# Redesigning a minibinder against a BetI-type repressor domain

The starting design is a 91-residue minibinder with three helices, set against a BetI-type transcriptional repressor C-terminal domain-containing protein from Actinomycetes.

Target sequence: MAAALDTISGETVRDAAGHTVAVDELLRCVVQAWSEVLRNDEVRGPAAEGFEKVRASIADALRRGRAAGAVPAAVDPDRGARVVMGLLHGFLLQRVAFGLTDTTGFADDLRAGLIL

Starting binder: RRRRRRRRFAALLKLFKDALEELASSPEFRAFVRAMRKRRRRDDDDDDDDDDDDDDDDDDAESSSALIRALKYYFNAMRAKFARSADFLFR

Backbone model:
Amino acid sequence: MAAALDTISGETVRDAAGHTVAVDELLRCVVQAWSEVLRNDEVRGPAAEGFEKVRASIADALRRGRAAGAVPAAVDPDRGARVVMGLLHGFLLQRVAFGLTDTTGFADDLRAGLIL
Amino acid sequence: RRRRRRRRFAALLKLFKDALEELASSPEFRAFVRAMRKRRRRDDDDDDDDDDDDDDDDDDAESSSALIRALKYYFNAMRAKFARSADFLFR
Repeated sequence: MAAALDTISGETVRDAAGHTVAVDELLRCVVQAWSEVLRNDEVRGPAAEGFEKVRASIADALRRGRAAGAVPAAVDPDRGARVVMGLLHGFLLQRVAFGLTDTTGFADDLRAGLIL
Repeated sequence: RRRRRRRRFAALLKLFKDALEELASSPEFRAFVRAMRKRRRRDDDDDDDDDDDDDDDDDDAESSSALIRALKYYFNAMRAKFARSADFLFR
């Protein structure tokens, strides 16, 4: 938990030229990309295709977890995957926009009916 | 149950962070960032709008192309990370 928070909060990564880039700066660019999806129809189609591929991968992971008894039988993996993406994106947006970085508290507050 | 939720959410964030590292290395992302910096400068400089009038259409097309390529790269990296973790992500 602490290592994951440190990994997100203050970590840097390197670009192809070797320059250091803060993870929070990359997150801001991702949020700006969502703004372009809203204002630019040319971007929306490719973004929807990419989003669906990730959703399908998460759905497959949920399906495997349900088969193993680790995800409740009542969870629909295809619908639950979108909820998982929503939780992830909502947390990241709150972090970028409002500095709300408490990953452990966010995870604790998720209800028992969620797959997490 | 709290520890399971913490572990699973931390795993999701780690996969997302790993995909960001790949994105930061991509030429597509660098092109997108450059295009967004150009747009921000134009938005901030309302007194200088007559200096760069002949480049606006090219900049917008370049920005859209760069973003589309960056998004494809990014979502494919995410998809690959989640696919590799499918057996244990929700265990």

The binder's helix 1 lies across a largely hydrophobic surface that includes target Leu88, Phe91 and Phe106. Helix 2 sits by target Leu26 and Cys29, helix 3 runs past target Gly50 and Val54, and the tail loop reaches target Ala61 and Arg64.

All structures and outcomes here are computed, not measured, with each change judged by how a predictive model rates the interface. Swaps are always in the binder, and each candidate is compared with the working design, the best one so far.

## 1. K38R/F82I

Lys38 in helix 2 has no lasting contact, while Phe82 in helix 3 rests on target Val54 and Ile58. The pair is predicted to be beneficial and becomes the working design. Arg38 stays clear of the target, and Ile82 meets target Ser57 and Ile58. A compact, branched side chain may suit this helical face, though neither swap is tested alone.

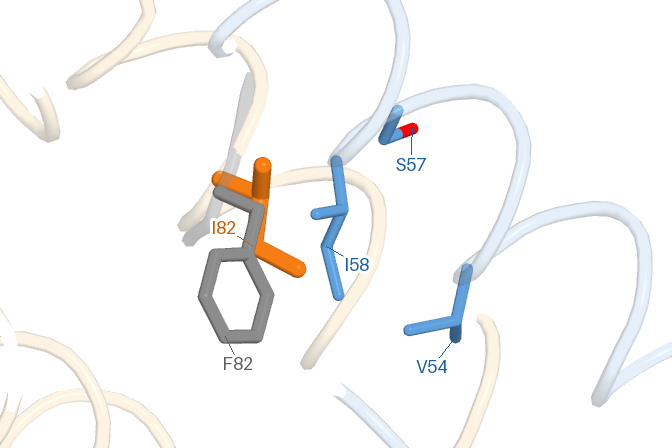
F82I beside target Val54, Ser57 and Ile58, with the old side chain gray, the new one orange and target residues blue. In every panel, a dashed line is a polar contact in that particular model; only those that persist from model to model count as bonds in the text.

## 2. F16M/M78K

Phe16 in helix 1 sits against target Leu27, Leu88 and Leu92, and Met78 in helix 3 against target Val54. Computed binding goes down sharply, and no reliable pose emerges. Losing a ring among leucines or putting a charge beside a valine could each be costly.

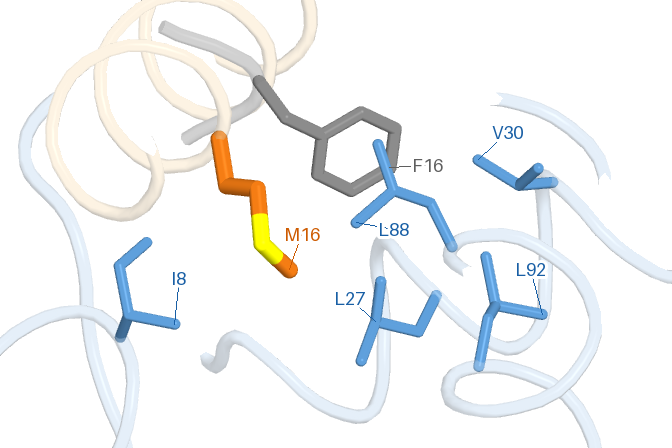
F16M with target Leu27, Leu88 and Leu92.

## 3. R5Y/R6T/R8L/S64Y

In helix 1, Arg5 lies by target Arg111, Arg6 touches target Thr104 and forms a salt bridge with Asp108, and Arg8 hydrogen-bonds to the target's Ala70 backbone. Ser64 bonds to target Asn40. The result is a large predicted loss. Tyr64 keeps its bond, but Tyr5, Thr6 and Leu8 make only packing contacts, and binder Phe9 leaves target Phe91 and Thr103. The start of helix 1 may be seated less well.

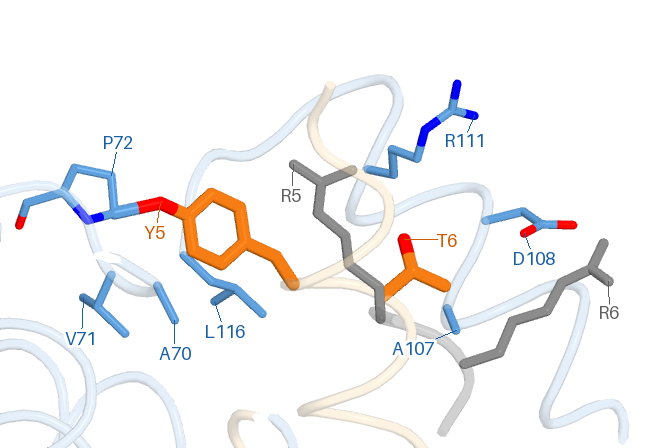
R5Y/R6T near target Val71, Pro72, Ala107, Asp108 and Arg111.

## 4. R6M/L89H

Arg6 pairs with target Asp108, and Leu89 in the tail covers target Ala61. This candidate ranks far worse, with no dependable pose. It gives up both a salt bridge and a nonpolar side chain, and either could matter.

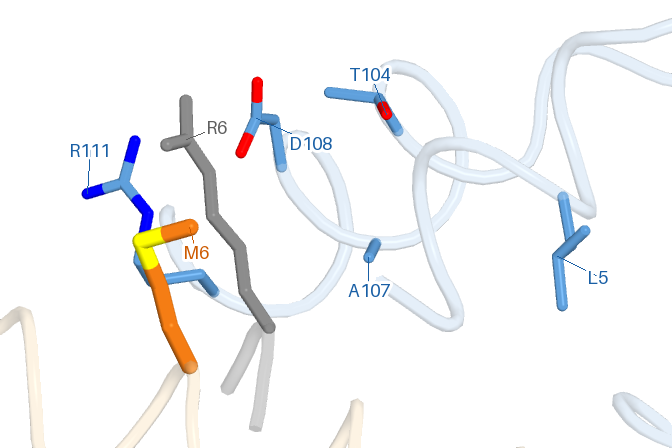
R6M near target Thr104, Ala107 and Asp108.

## 5. F9V/S25T

Phe9 nestles among target Phe91, Thr103, Phe106, Ala107 and Leu110, whereas Ser25 has no regular partner. The swaps are predicted to be strongly deleterious, and the binder's placement becomes uncertain. Valine is probably too short to fill the space the ring occupied.

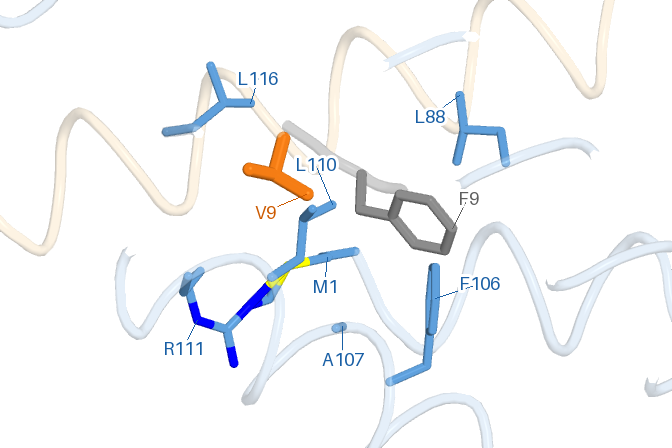
F9V with target Leu88, Phe106, Ala107 and Leu110.

## 6. F9L/L13M/E21I/R79S

Phe9 and Leu13 share the patch around target Phe91 and Thr103. Glu21 grazes target Arg14, and Arg79 leans on target Lys53. Computed binding falls a long way. Met13 keeps its neighbors, Ile21 reaches target Val13 and Val23, and Ser79 bonds to target Ser57. Leu9, however, retains only target Ala107, which makes the missing ring a likely cause.

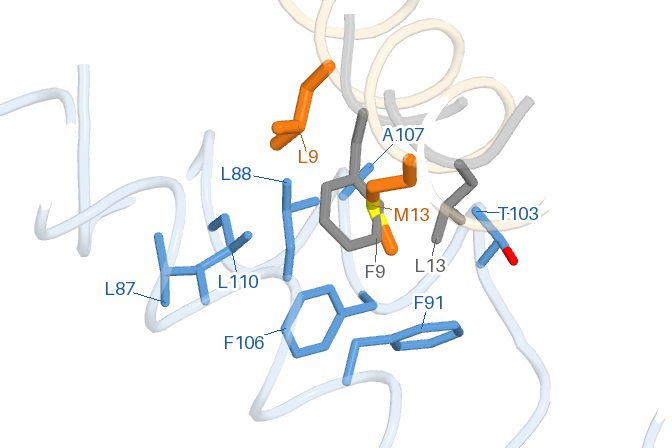
L13M/F9L with target Leu88, Phe91, Thr103, Phe106 and Ala107.

## 7. F75H/M78L

On helix 3, Phe75 spans target Ala47, Gly50, Phe51 and Val54, and Met78 also touches that valine. The candidate ranks better, so both swaps are carried forward. His75 lies over target Gly50 and Val54, Leu78 stays on the valine, and binder Phe9 and Leu12 gain target Leu88. A smaller ring and a less flexible neighbor may let the whole binder settle better.

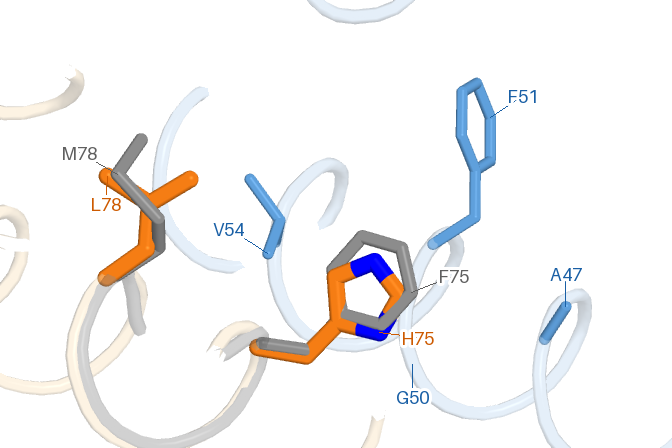
F75H/M78L against target Ala47, Gly50, Phe51 and Val54.

## 8. S25Q/A86R

Ser25 has no steady partner, and Ala86 in the tail tucks against target Ala61 and Arg64. A large predicted loss follows. Gln25 only skims the target, Arg86 finds no lasting contact, and binder Asp87 loses its salt bridge to target Arg64. A long, positive side chain plausibly disturbs the tail.

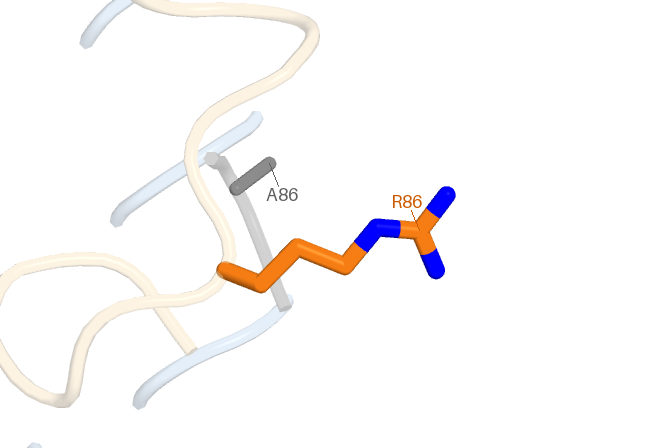
A86R, with the old binder laid onto the new pose and no target residue close enough to draw.

## 9. K14R/A86R

Lys14 in helix 1 makes no consistent contact, and Ala86 sits on target Ala61 and Arg64. This pair ranks far worse and yields no trustworthy pose. K14R is conservative, so suspicion falls on crowding or charge repulsion from Arg86.

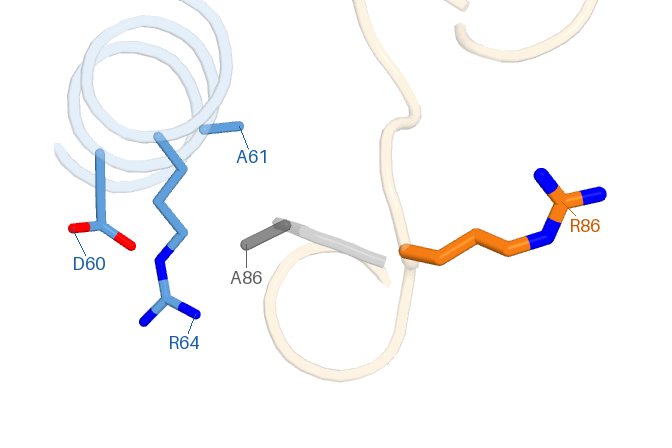
A86R laid onto the earlier design's pose, beside target Asp60, Ala61 and Arg64.

## 10. K17R/A24L

In helix 1, Lys17 brushes target Val23 and Ala24 touches target Leu26. Computed binding drops steeply. Arg17 just reaches target Thr103 and Leu24 keeps the leucine contact, while binder Phe9 loses target Phe91 and Thr103. Extra bulk may displace the helix, but the local contacts do not explain so large a drop.

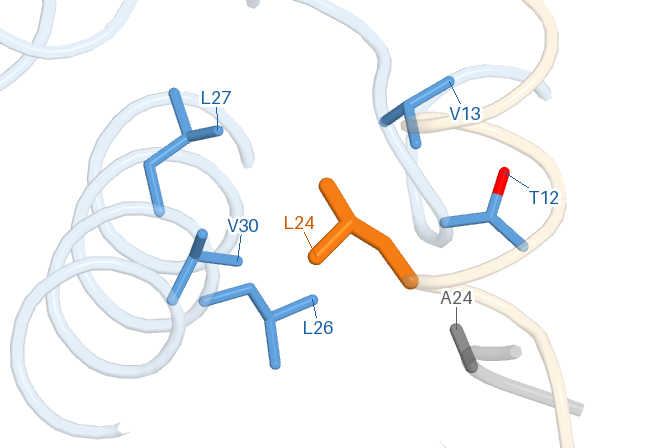
A24L near target Val13, Leu26 and Leu27.

## 11. F29V/V33F

In helix 2, Phe29 covers target Leu26 and Cys29, while Val33 has no stable contact in the working design. The exchange is predicted to be deleterious. Phe33 takes over both partners and Val29 hardly reaches the target, suggesting that a ring serves this patch better from position 29.

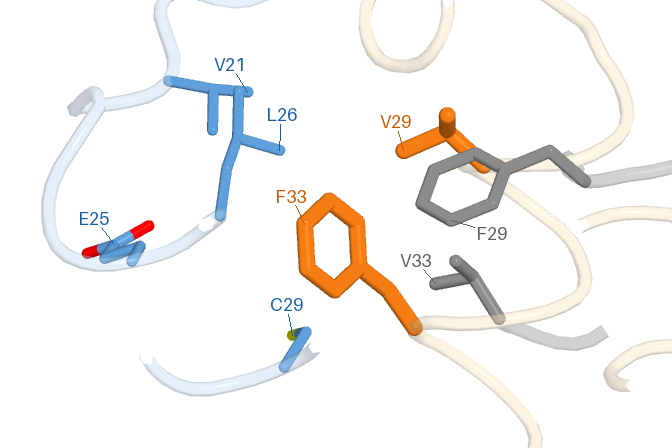
V33F/F29V beside target Glu25, Leu26 and Cys29.

## 12. R6P/D58A/R79H/S85N

Arg6 touches target Thr104 and Asp108, Arg79 rests on target Lys53, and Asp58 and Ser85 have no regular partners. The set is predicted to be neutral and is not kept. Pro6 only grazes target Arg111, His79 adds a hydrogen bond to target Ser57, and Ala58 and Asn85 remain free. The Arg6 salt bridge looks dispensable, unless another swap compensates.

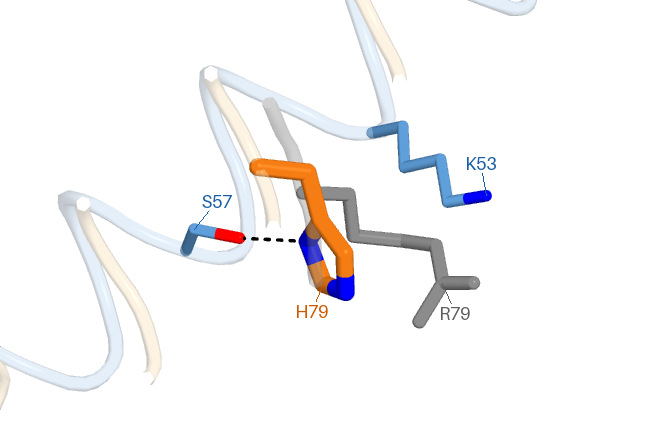
R79H with target Lys53 and Ser57.

## 13. R5N/R6H/F32L/H75W

Arg5 and Arg6 lie by target Arg111 and Asp108 respectively, Phe32 touches target Ala33, and His75 covers target Gly50 and Val54. Computed binding goes down. Trp75 adds target Phe51, but Asn5 makes only glancing contact, His6 forms no salt bridge and Leu32 loses its hold. The bigger ring apparently does not offset these losses, and may itself fit less well.

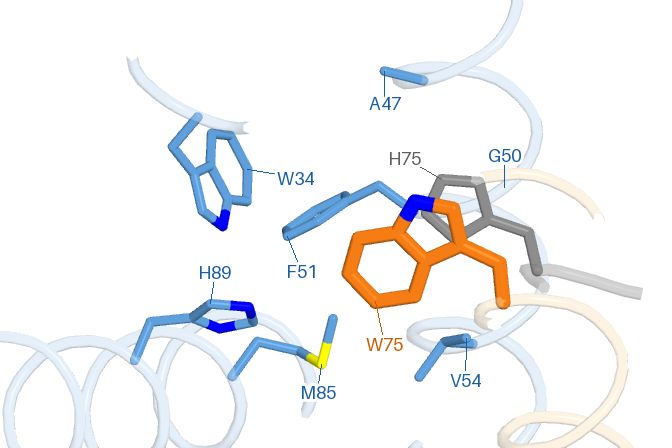
H75W near target Gly50, Phe51 and Val54.

## 14. F29Y/R39K/R79A/A83Q

Phe29 sits on target Leu26 and Cys29, Arg39 pairs with target Glu36, Arg79 meets target Lys53, and Ala83 is free. The outcome is a predicted gain, giving a new working design. Tyr29 keeps both partners, Lys39 drops the salt bridge, Ala79 fits against target Lys53 and Val54, and Gln83 brushes target Ser57. Removing a positive charge beside the target's lysine may help, but no swap can be credited individually.

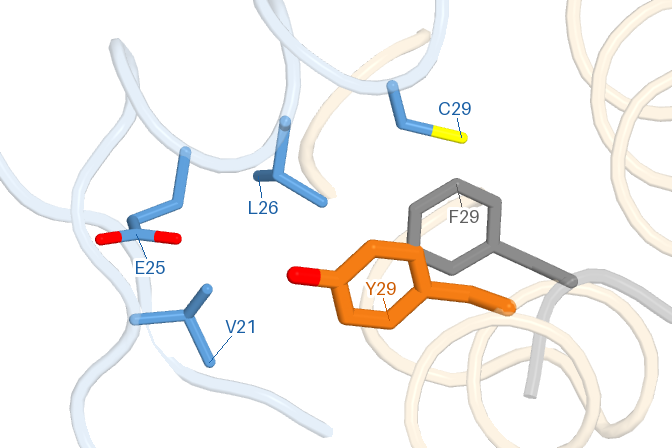
F29Y with target Val21, Glu25, Leu26 and Cys29.

## 15. L13N/Y29W

Leu13 contacts target Leu88, Phe91, Leu92 and Thr103, and Tyr29 contacts target Leu26 and Cys29. The candidate ranks much worse. The pose shifts, Asn13 loses all steady contact, and Trp29 moves onto target Cys29 and Val30. A polar amide is probably a poor match for the greasy patch under helix 1, and tryptophan's bulk may add to the shift.

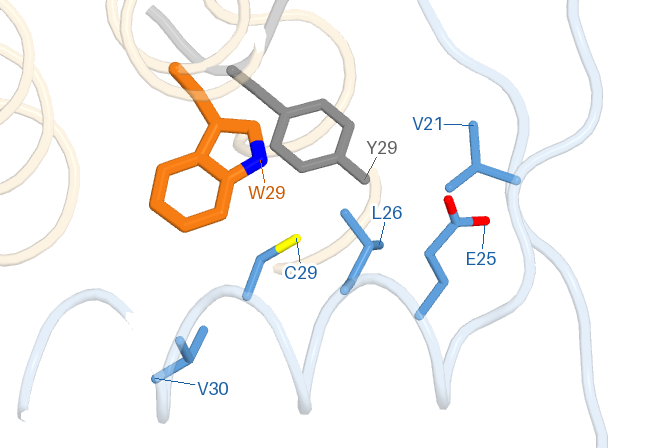
Y29W beside target Leu26, Cys29 and Val30.

## 16. F9Y/L23Y/A24F/F32Y

Phe9 fills the site around target Phe91 and Phe106, Leu23 and Ala24 both touch target Leu26, and Phe32 meets target Cys29. Together the swaps are predicted to be highly deleterious, leaving no credible pose. All four add bulk, and Tyr9 would bring a hydroxyl into mostly nonpolar surroundings, so several causes are possible.

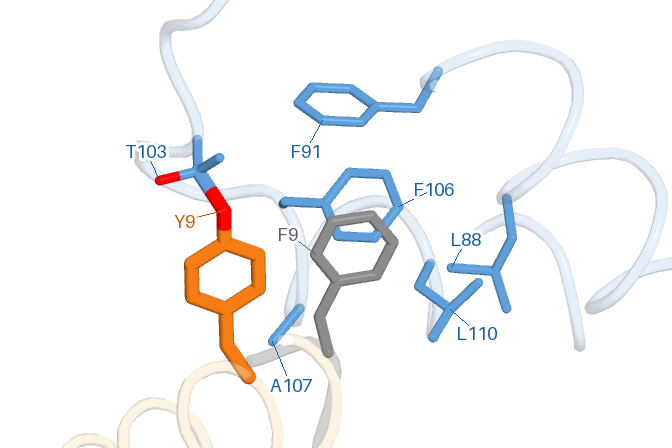
F9Y among target Leu88, Phe91, Thr103 and Phe106.

## 17. N76Q/A86W

Asn76 in helix 3 hydrogen-bonds to target Lys53, and Ala86 lies against target Ala61 and Arg64. Computed binding declines heavily. Gln76 loses the bond. Trp86 keeps both partners and adds target Gly65, yet the salt bridge from binder Asp87 to target Arg64 disappears. Bulk without charge may also be enough to unsettle the tail.

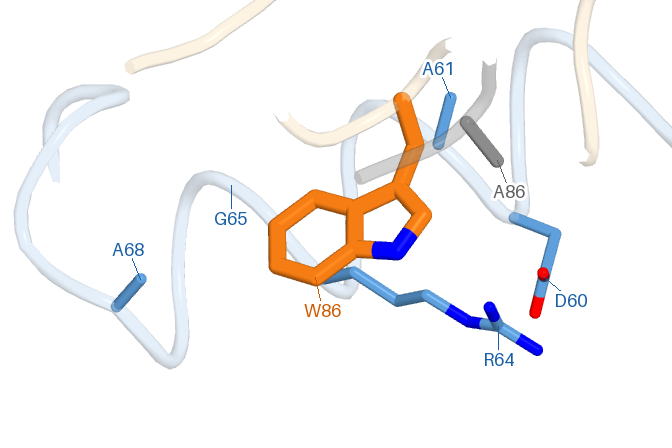
A86W with target Ala61, Arg64 and Gly65.

## 18. R7S/A86R

Arg7 in helix 1 has no persistent contact, while Ala86 rests on target Ala61 and Arg64. The predicted loss is large. Ser7 grazes target Arg111, and Arg86 ends up next to target Arg64, a like charge. A86R has now fared badly with three different companions, which strongly implicates it.

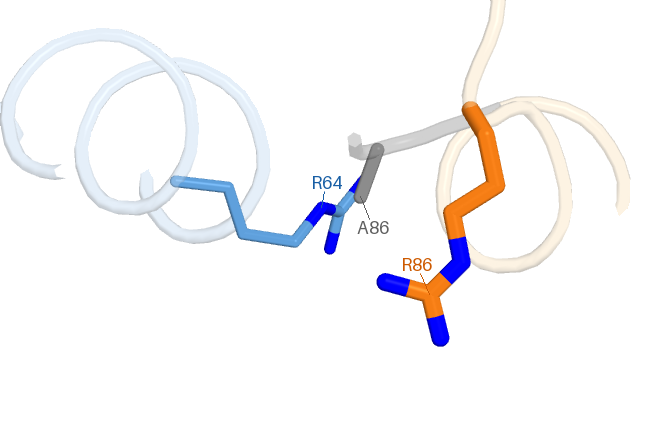
A86R beside target Arg64, with the old binder laid onto the new pose.

## 19. F9M/A70H

Phe9 contacts target Leu88, Phe91, Thr103, Phe106 and Ala107, and Ala70 in helix 3 just reaches target Cys29. This candidate ranks far worse. His70 finds no partner, and Met9 touches target Phe106, Ala107 and Leu110 but lets go of the others. A flexible chain seems unable to replace the ring's broad, flat surface.

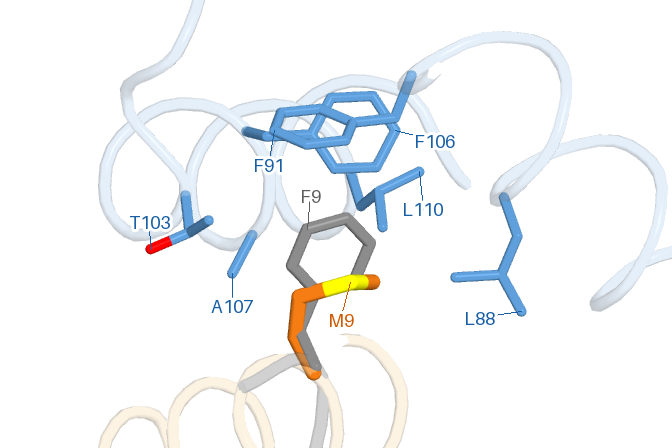
F9M with target Leu88, Phe91, Phe106, Ala107 and Leu110.

## The best design and what the target wants

Candidate 14 is the overall best, carrying F29Y/K38R/R39K/F75H/M78L/R79A/F82I/A83Q. It ranks far better than the start, and its modelled interface is confident.

Final binder: RRRRRRRRFAALLKLFKDALEELASSPEYRAFVRAMRRKRRRDDDDDDDDDDDDDDDDDDAESSSALIRALKYYHNALAAKIQRSADFLFR

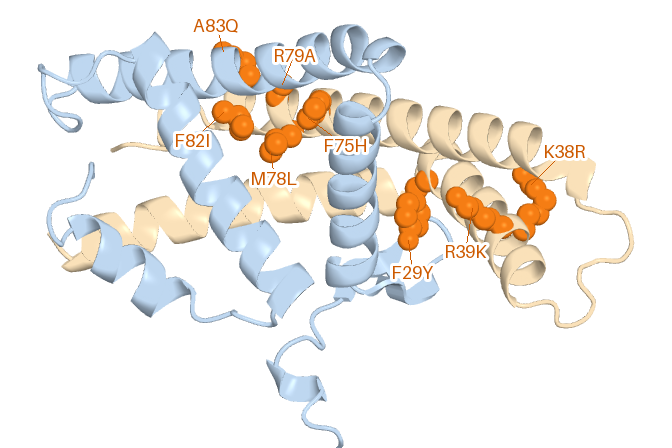
The whole final complex, with the target pale blue, the binder pale orange and side chains that differ from the start as orange spheres.

Every swap came with others, so these preferences are inferences. The predictions favor a hydrophobic face on helix 1, with binder Phe9, Leu12, Leu13 and Phe16 covering the surface around target Leu88, Phe91, Leu92 and Phe106. Every candidate that replaces Phe9 shows a large predicted loss. On helix 2, they favor phenylalanine or tyrosine at position 29, over target Leu26 and Cys29.

Along target Gly50 to Ile58, the favored binder side chains are modest in size: His75, Leu78, Ala79 and Ile82, with Asn76 bonding to target Lys53. In the tail, the predictions favor a small Ala86, with Asp87 paired to target Arg64 and nonpolar Leu89 and Phe90 over target Ala61.

They disfavor bulk or positive charge at binder position 86, polar or charged side chains at 13 and 78, and enlarging Ala24. The salt bridges from binder positions 6 and 39 appear to matter less than keeping the hydrophobic contacts well seated.